# A nanobody against a Marinimicrobium nucleotidyltransferase-like protein

A tryptophan on a helix, with leucines and glutamates nearby, marks this site on a nucleotidyltransferase-like protein from Marinimicrobium. Every structure and effect here is computed, and none is measured.

Target sequence: MTNNDLDRLSAHLANRFPELEICALIGSRARGDAHPDSDWDFAIQWVKAPNDTWSTLTQTETLRLDLANWLSVPAEAIDLVELPTAGLAMRAAVAEEGLPLITRLPWFHFLSRTWRDLEEHYWNDVYAA

Starting nanobody: QVQLQESGGGLVQPGGSLRLSCAASGRTFSTFYMSWFRQAPGKEREFVATAMVRHDRTFYADSVQGRFTVSRDNAKNTVYLQMNSLKPEDTAVYYCAIYGRTPGGIPLFYWGQGTQVTVSS

Modelled complex:
Amino acid sequence: MTNNDLDRLSAHLANRFPELEICALIGSRARGDAHPDSDWDFAIQWVKAPNDTWSTLTQTETLRLDLANWLSVPAEAIDLVELPTAGLAMRAAVAEEGLPLITRLPWFHFLSRTWRDLEEHYWNDVYAA
Amino acid sequence: QVQLQESGGGLVQPGGSLRLSCAASGRTFSTFYMSWFRQAPGKEREFVATAMVRHDRTFYADSVQGRFTVSRDNAKNTVYLQMNSLKPEDTAVYYCAIYGRTPGGIPLFYWGQGTQVTVSS
Repeated sequence: MTNNDLDRLSAHLANRFPELEICALIGSRARGDAHPDSDWDFAIQWVKAPNDTWSTLTQTETLRLDLANWLSVPAEAIDLVELPTAGLAMRAAVAEEGLPLITRLPWFHFLSRTWRDLEEHYWNDVYAA
Repeated sequence: QVQLQESGGGLVQPGGSLRLSCAASGRTFSTFYMSWFRQAPGKEREFVATAMVRHDRTFYADSVQGRFTVSRDNAKNTVYLQMNSLKPEDTAVYYCAIYGRTPGGIPLFYWGQGTQVTVSS
């Protein structure tokens, strides 16, 4: 995928999903070592909606189908990671290797929080020993 | 161990231009993001712009979109902020920040000391 393709996808997502506050390409396709058959991995975060679990599930499924259509791949080839439930190792991978397709303030808050947590984890391990 | 030094601030008239620089020195580290923030008196620090090293992308706060341009020189480990069409509302201390890791993998987040920008007639 070229930089021009990524810009087009970013514009598409920003227009179609105004409640999607973070979307980043991750995994082998972000690293540049994907095979043609590799999955498309994305890290996502929605603006917090009123209590409606079905609305959240519907948003994520709609996004998965939209990405599959845009990329001309089966829906099963799209893997979505929801950042609010991700562990520190996954957050670190997203922060270091991820290509953000939506670059609003929540992305930069995510970066700052993740780097702070990594630094604290490092120093806690060093001094707890 | 890493020092960030901002420069290029000063007093300009509305509609004028300034170019800020932020140079990193000290221990070697891999930089992932180089960002600009600003803080006006009595207000909270706010995001201005970022340059993303890995993917060669830039992002701007809405309030500066179209007027400011962030760029970087990888060989000098330096980030720049070109500020055009300056307004009195842009008056603030401008800080750079760097997100990265040491060669040993230690995650780092550093702030610079700041440079004053004053837009006034």

Numbering runs sequentially along each chain, without an antibody scheme. All mutations are in the nanobody. Each mutant is built on and compared with the reference, the best design so far.

## 1. Position 31

T31 in CDR1 makes no steady contact with the target. What is your call on T to V at position 31: keep, cut, or indifferent?

Indifferent; predicted binding is about flat, and the reference stays. Valine makes no steady contact either, so exchanging a hydroxyl for a methyl probably matters little here.

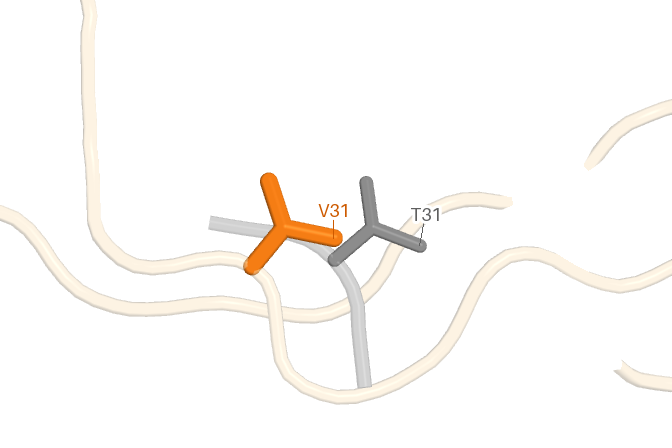
T to V at position 31, with no target residue close enough to draw; close-ups show old side chains gray, new ones orange and target residues blue. Only one of the repeated predictions is pictured each time, with dashes for its possible hydrogen bonds; some don't hold up in repeat predictions, and the text doesn't count them.

## 2. Positions 55 and 101

H55 in CDR2 hydrogen-bonds to the backbone of target E97 and G98 and rests against target L99. R101 in CDR3 forms a salt bridge with target E96. Briefly, what do H to T at position 55 and R to T at position 101 do to predicted binding?

They impair it greatly and are dropped. No reliable pose emerges. Threonine is short and uncharged, so it plausibly replaces neither residue, though their effects cannot be separated.

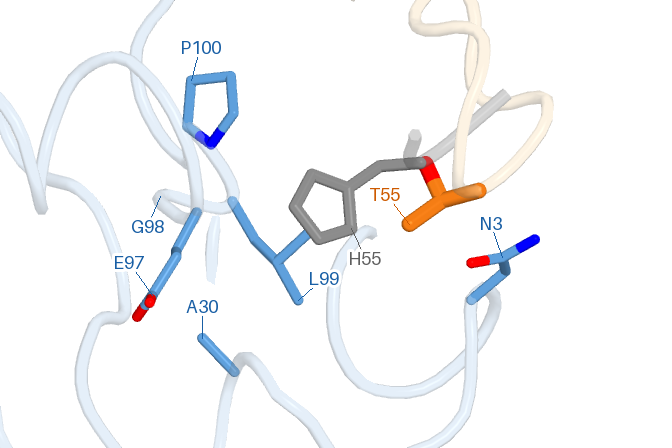
H to T at position 55, near target E97, G98 and L99.

## 3. Positions 99 and 106

In CDR3, Y99 touches target L111 and W115 and hydrogen-bonds to target S112, while I106 meets target Y122. In the model, do Y to F at position 99 and I to N at position 106 tighten or loosen the complex?

They loosen it, leaving the pose uncertain, and the reference stays. Losing either the tyrosine hydroxyl or isoleucine's nonpolar surface could be responsible.

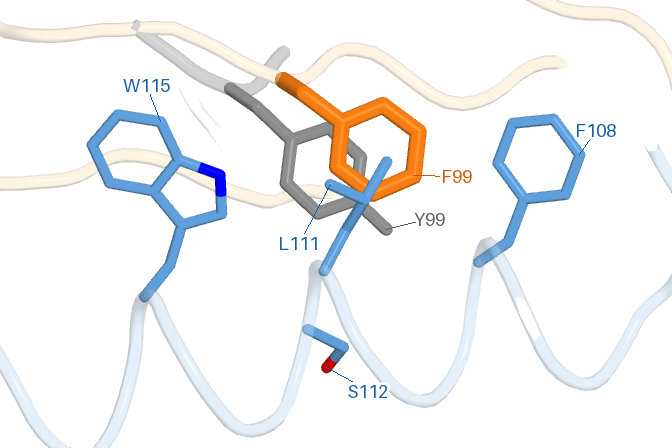
Y to F at position 99, near target L111, S112 and W115.

## 4. Positions 32 and 107

F32 in CDR1 lies against target E96 and W115, and P107 in CDR3 against target L118 and E119. Is predicted binding diminished by F to L at position 32 with P to D at position 107?

Yes, sharply, and both are discarded. The pose is unreliable. Leucine removes an aromatic ring, while aspartate may bring a repelling charge near target E119.

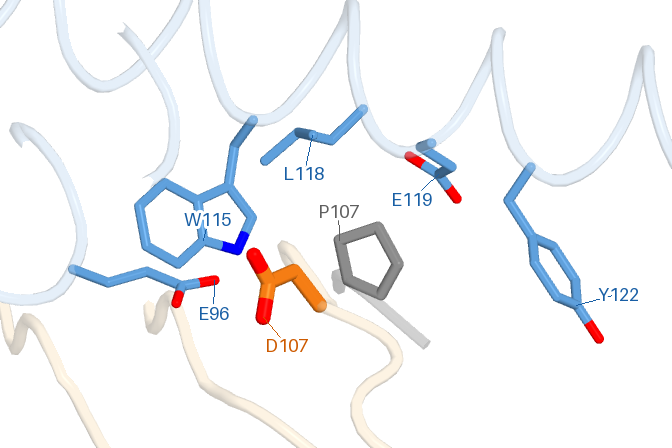
P to D at position 107, laid onto the reference pose, near target W115, L118 and E119.

## 5. Position 59

F59 in CDR2 touches target T103 and F108. With F to L at position 59, would you expect a stronger or weaker binder?

Neither; predicted binding is comparable, so the reference stands. Leucine keeps target T103 and trades target F108 for P100, suggesting that the ring is dispensable.

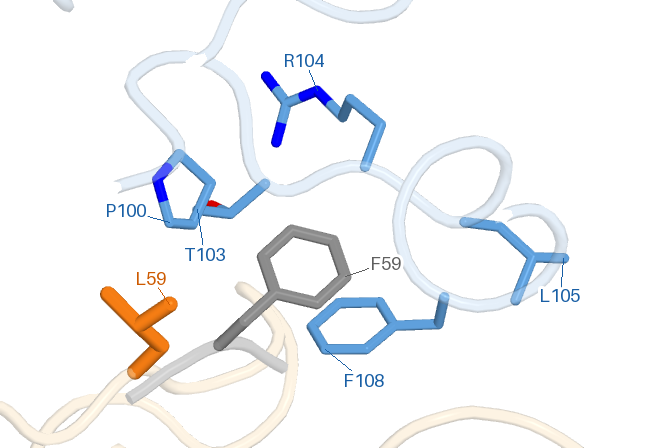
F to L at position 59, near target P100, T103 and F108.

## 6. Positions 32 and 106

F32 contacts target E96 and W115, and I106 contacts target Y122. What is your call on F to N at position 32 with I to F at position 106?

Cut; predicted binding worsens, with no dependable pose. Asparagine may cover the target tryptophan poorly, or phenylalanine may fit badly at 106.

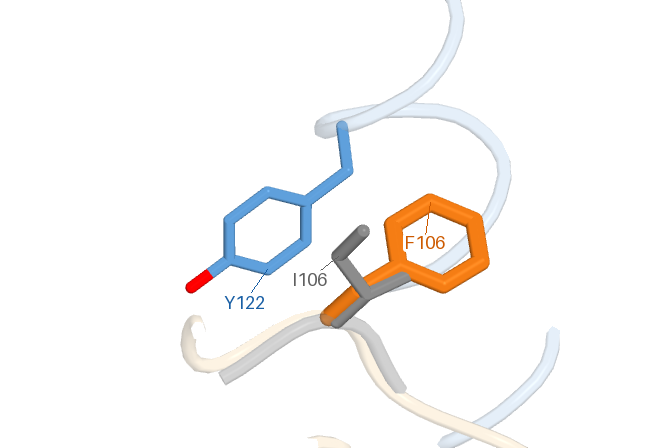
I to F at position 106, beside target Y122.

## 7. Positions 52 and 59

M52 in CDR2 rests on target P100, and F59 on target T103 and F108. Briefly, how do M to I at position 52 and F to G at position 59 affect predicted binding?

They improve it greatly, and this mutant becomes the reference. Isoleucine retains target P100, while glycine only grazes target T103. Nanobody Y33 loses its hydrogen bond to the target A95 backbone but reaches target W107. Nanobody H55 adds packing against target G98, and nanobody R57 hydrogen-bonds to target N3. A branched side chain at 52, less bulk at 59, or both may let CDR2 settle better.

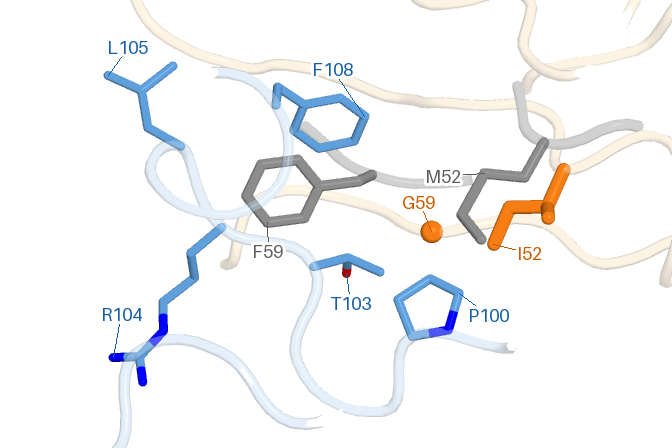
M to I at position 52 and F to G at position 59, near target P100, T103 and F108.

## 8. Positions 59 and 108

G59 brushes target T103, and the backbone of L108 in CDR3 hydrogen-bonds to target W115. Do G to F at position 59 and L to P at position 108 tighten or loosen the modelled complex?

They loosen it substantially and are rejected. No trustworthy pose results. Proline may distort the bonding backbone, but the restored bulk at 59 could also contribute.

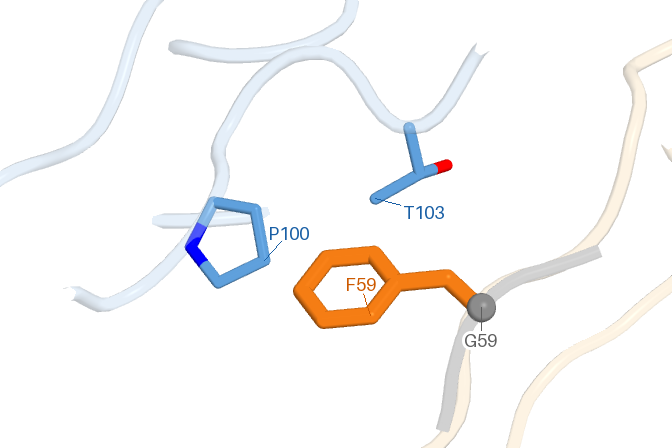
G to F at position 59, near target P100 and T103.

## 9. Position 107

P107 now lies against target W115, L118 and E119. Is predicted binding diminished by P to S at position 107?

Yes, greatly, so proline stays. Serine only skims target W115. Nanobody Y99 also loses target L111 and its hydrogen bond to target S112. Proline's rigid, nonpolar ring probably both fills this patch and shapes CDR3, which would fit the aspartate mutant too.

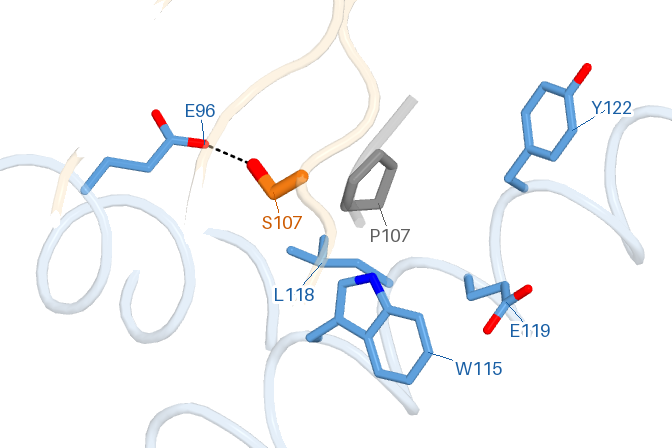
P to S at position 107, near target W115, L118 and E119.

## 10. Positions 99 and 104

Y99 engages target L111, S112 and W115, while G104 in CDR3 grazes target Y122. Would you expect Y to G at position 99 with G to A at position 104 to give a stronger or weaker binder?

Much weaker in the model, and the reference stays. Glycine scarcely reaches target W115, and alanine makes no steady contact. Losing tyrosine's ring and hydroxyl is a likely cause, though alanine may also strain the loop.

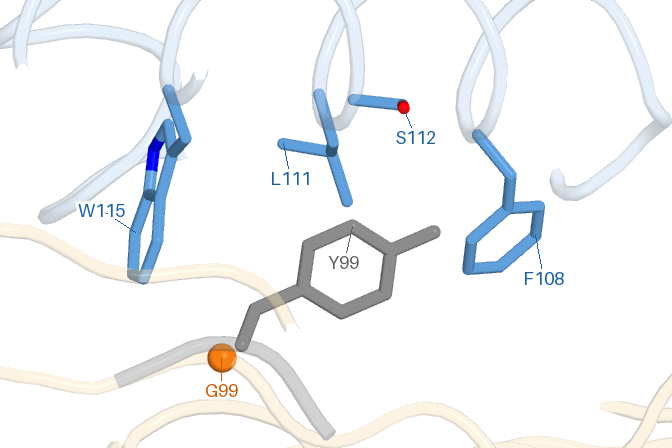
Y to G at position 99, near target L111, S112 and W115.

## 11. Positions 30 and 103

Neither S30 in CDR1 nor P103 in CDR3 touches the target steadily. What is your call on S to D at position 30 with P to E at position 103?

Keep; predicted binding improves, making this the reference. Neither acidic residue makes a steady contact, so the contacts leave the gain unexplained.

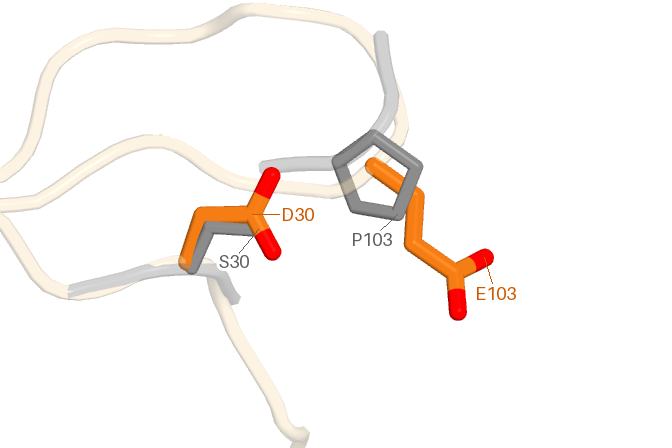
S to D at position 30 and P to E at position 103, with no target residue close enough to draw.

## 12. Position 35

S35 in CDR1 only just reaches target F108. Briefly, what does S to T at position 35 do to predicted binding?

It improves it, and the mutant becomes the reference. Threonine sits against target F108, and nanobody L108 gains contact with target E119. The added methyl probably fills a small gap beside the aromatic ring.

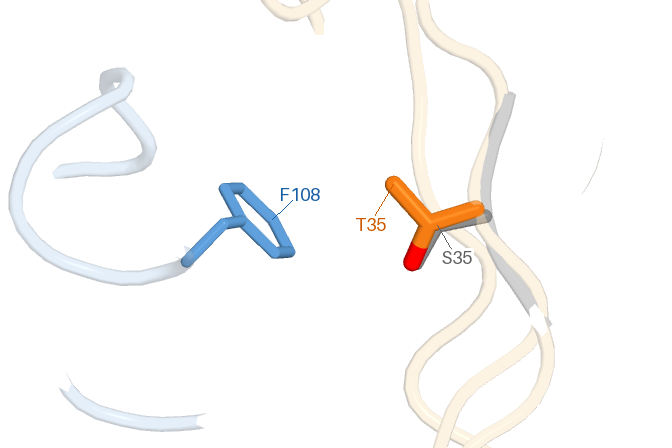
S to T at position 35, beside target F108.

## 13. Positions 99 and 101

Y99 contacts target L111, S112 and W115, hydrogen-bonding to the serine, and R101 pairs with target E96. Do Y to F at position 99 and R to T at position 101 tighten or loosen the modelled complex?

They loosen it considerably and are dropped. Phenylalanine keeps target L111 and W115 but loses S112. Threonine touches target W115, with no salt bridge. Nanobody G100 also loses its backbone hydrogen bond to that tryptophan. Nonpolar contact apparently cannot make up for these polar links.

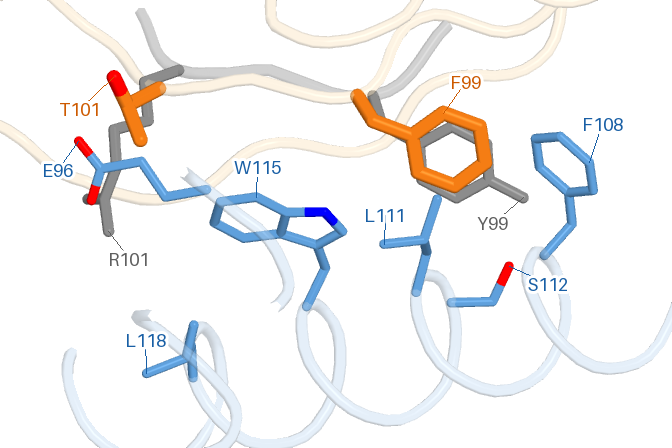
Y to F at position 99 and R to T at position 101, near target E96, S112 and W115.

## 14. Positions 52 and 108

I52 rests on target P100. L108 touches target E119 and hydrogen-bonds through its backbone to target W115. Is predicted binding diminished by I to M at position 52 with L to P at position 108?

Yes, heavily, and the reference stands. Methionine still meets target P100. Proline touches target W115 but loses the hydrogen bond and the E119 contact. Proline is the suspect, as in mutant 8, but each time it accompanies the reversal of a retained mutation.

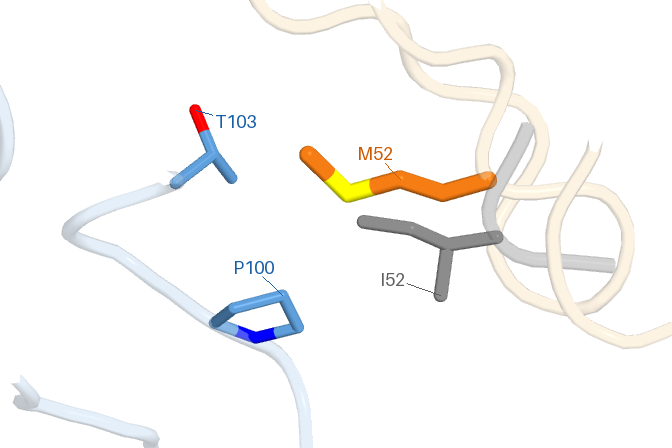
I to M at position 52, near target P100 and T103.

## 15. Positions 99 and 101

Y99 lies against target L111 and W115 and hydrogen-bonds to target S112, while R101 bridges to target E96. Would you expect Y to I at position 99 with R to N at position 101 to give a stronger or weaker binder?

Far weaker by prediction, so neither is kept. Isoleucine touches target F108 and W115 but cannot supply the hydrogen bond, and asparagine makes no steady contact. Either loss may matter, since neither position is ever changed alone.

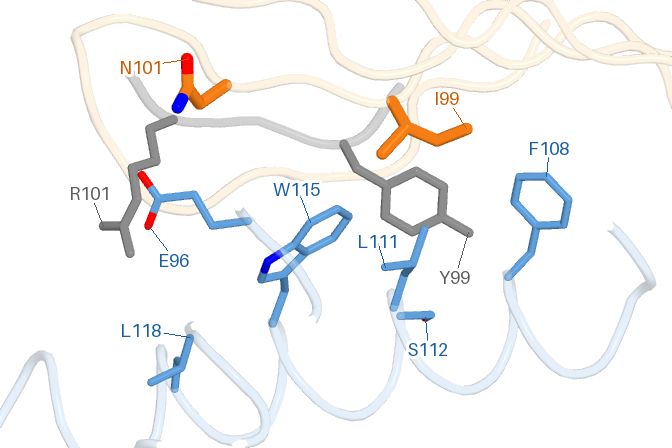
Y to I at position 99 and R to N at position 101, near target E96, F108, S112 and W115.

## What the target wants

The best design is mutant 12, with a confidently modelled interface and far better predicted binding than the start. It carries D30, T35, I52, G59 and E103.

Final nanobody: QVQLQESGGGLVQPGGSLRLSCAASGRTFDTFYMTWFRQAPGKEREFVATAIVRHDRTGYADSVQGRFTVSRDNAKNTVYLQMNSLKPEDTAVYYCAIYGRTEGGIPLFYWGQGTQVTVSS

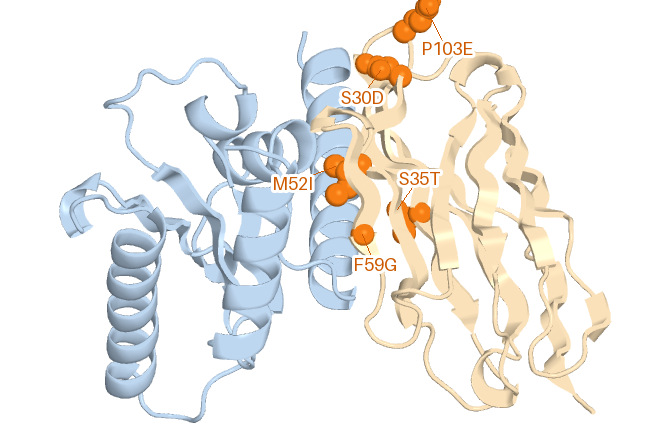
The final complex, with the target pale blue, the nanobody pale orange and side chains that differ from the start as orange spheres.

The predictions favor surrounding target W115 with nanobody aromatics F32, Y33, Y99 and F109, plus backbone hydrogen bonds from nanobody G100 and L108. Single mutations support rigid proline at 107, against target L118 and E119, and threonine at 35, against target F108.

Evidence from paired mutations is less direct. It favors tyrosine at 99 for target S112, arginine at 101 for target E96, histidine at 55 for the target E97–G98 backbone, and isoleucine at 106 for target Y122. Isoleucine at 52 with glycine at 59 suits the target loop around P100. Acidic residues at 30 and 103 help as a pair, for unclear reasons.

The predictions argue against small polar residues at 107 and, more tentatively, against proline at 108, losing the ring at 32, or removing the hydroxyl at 99 and the charge at 101.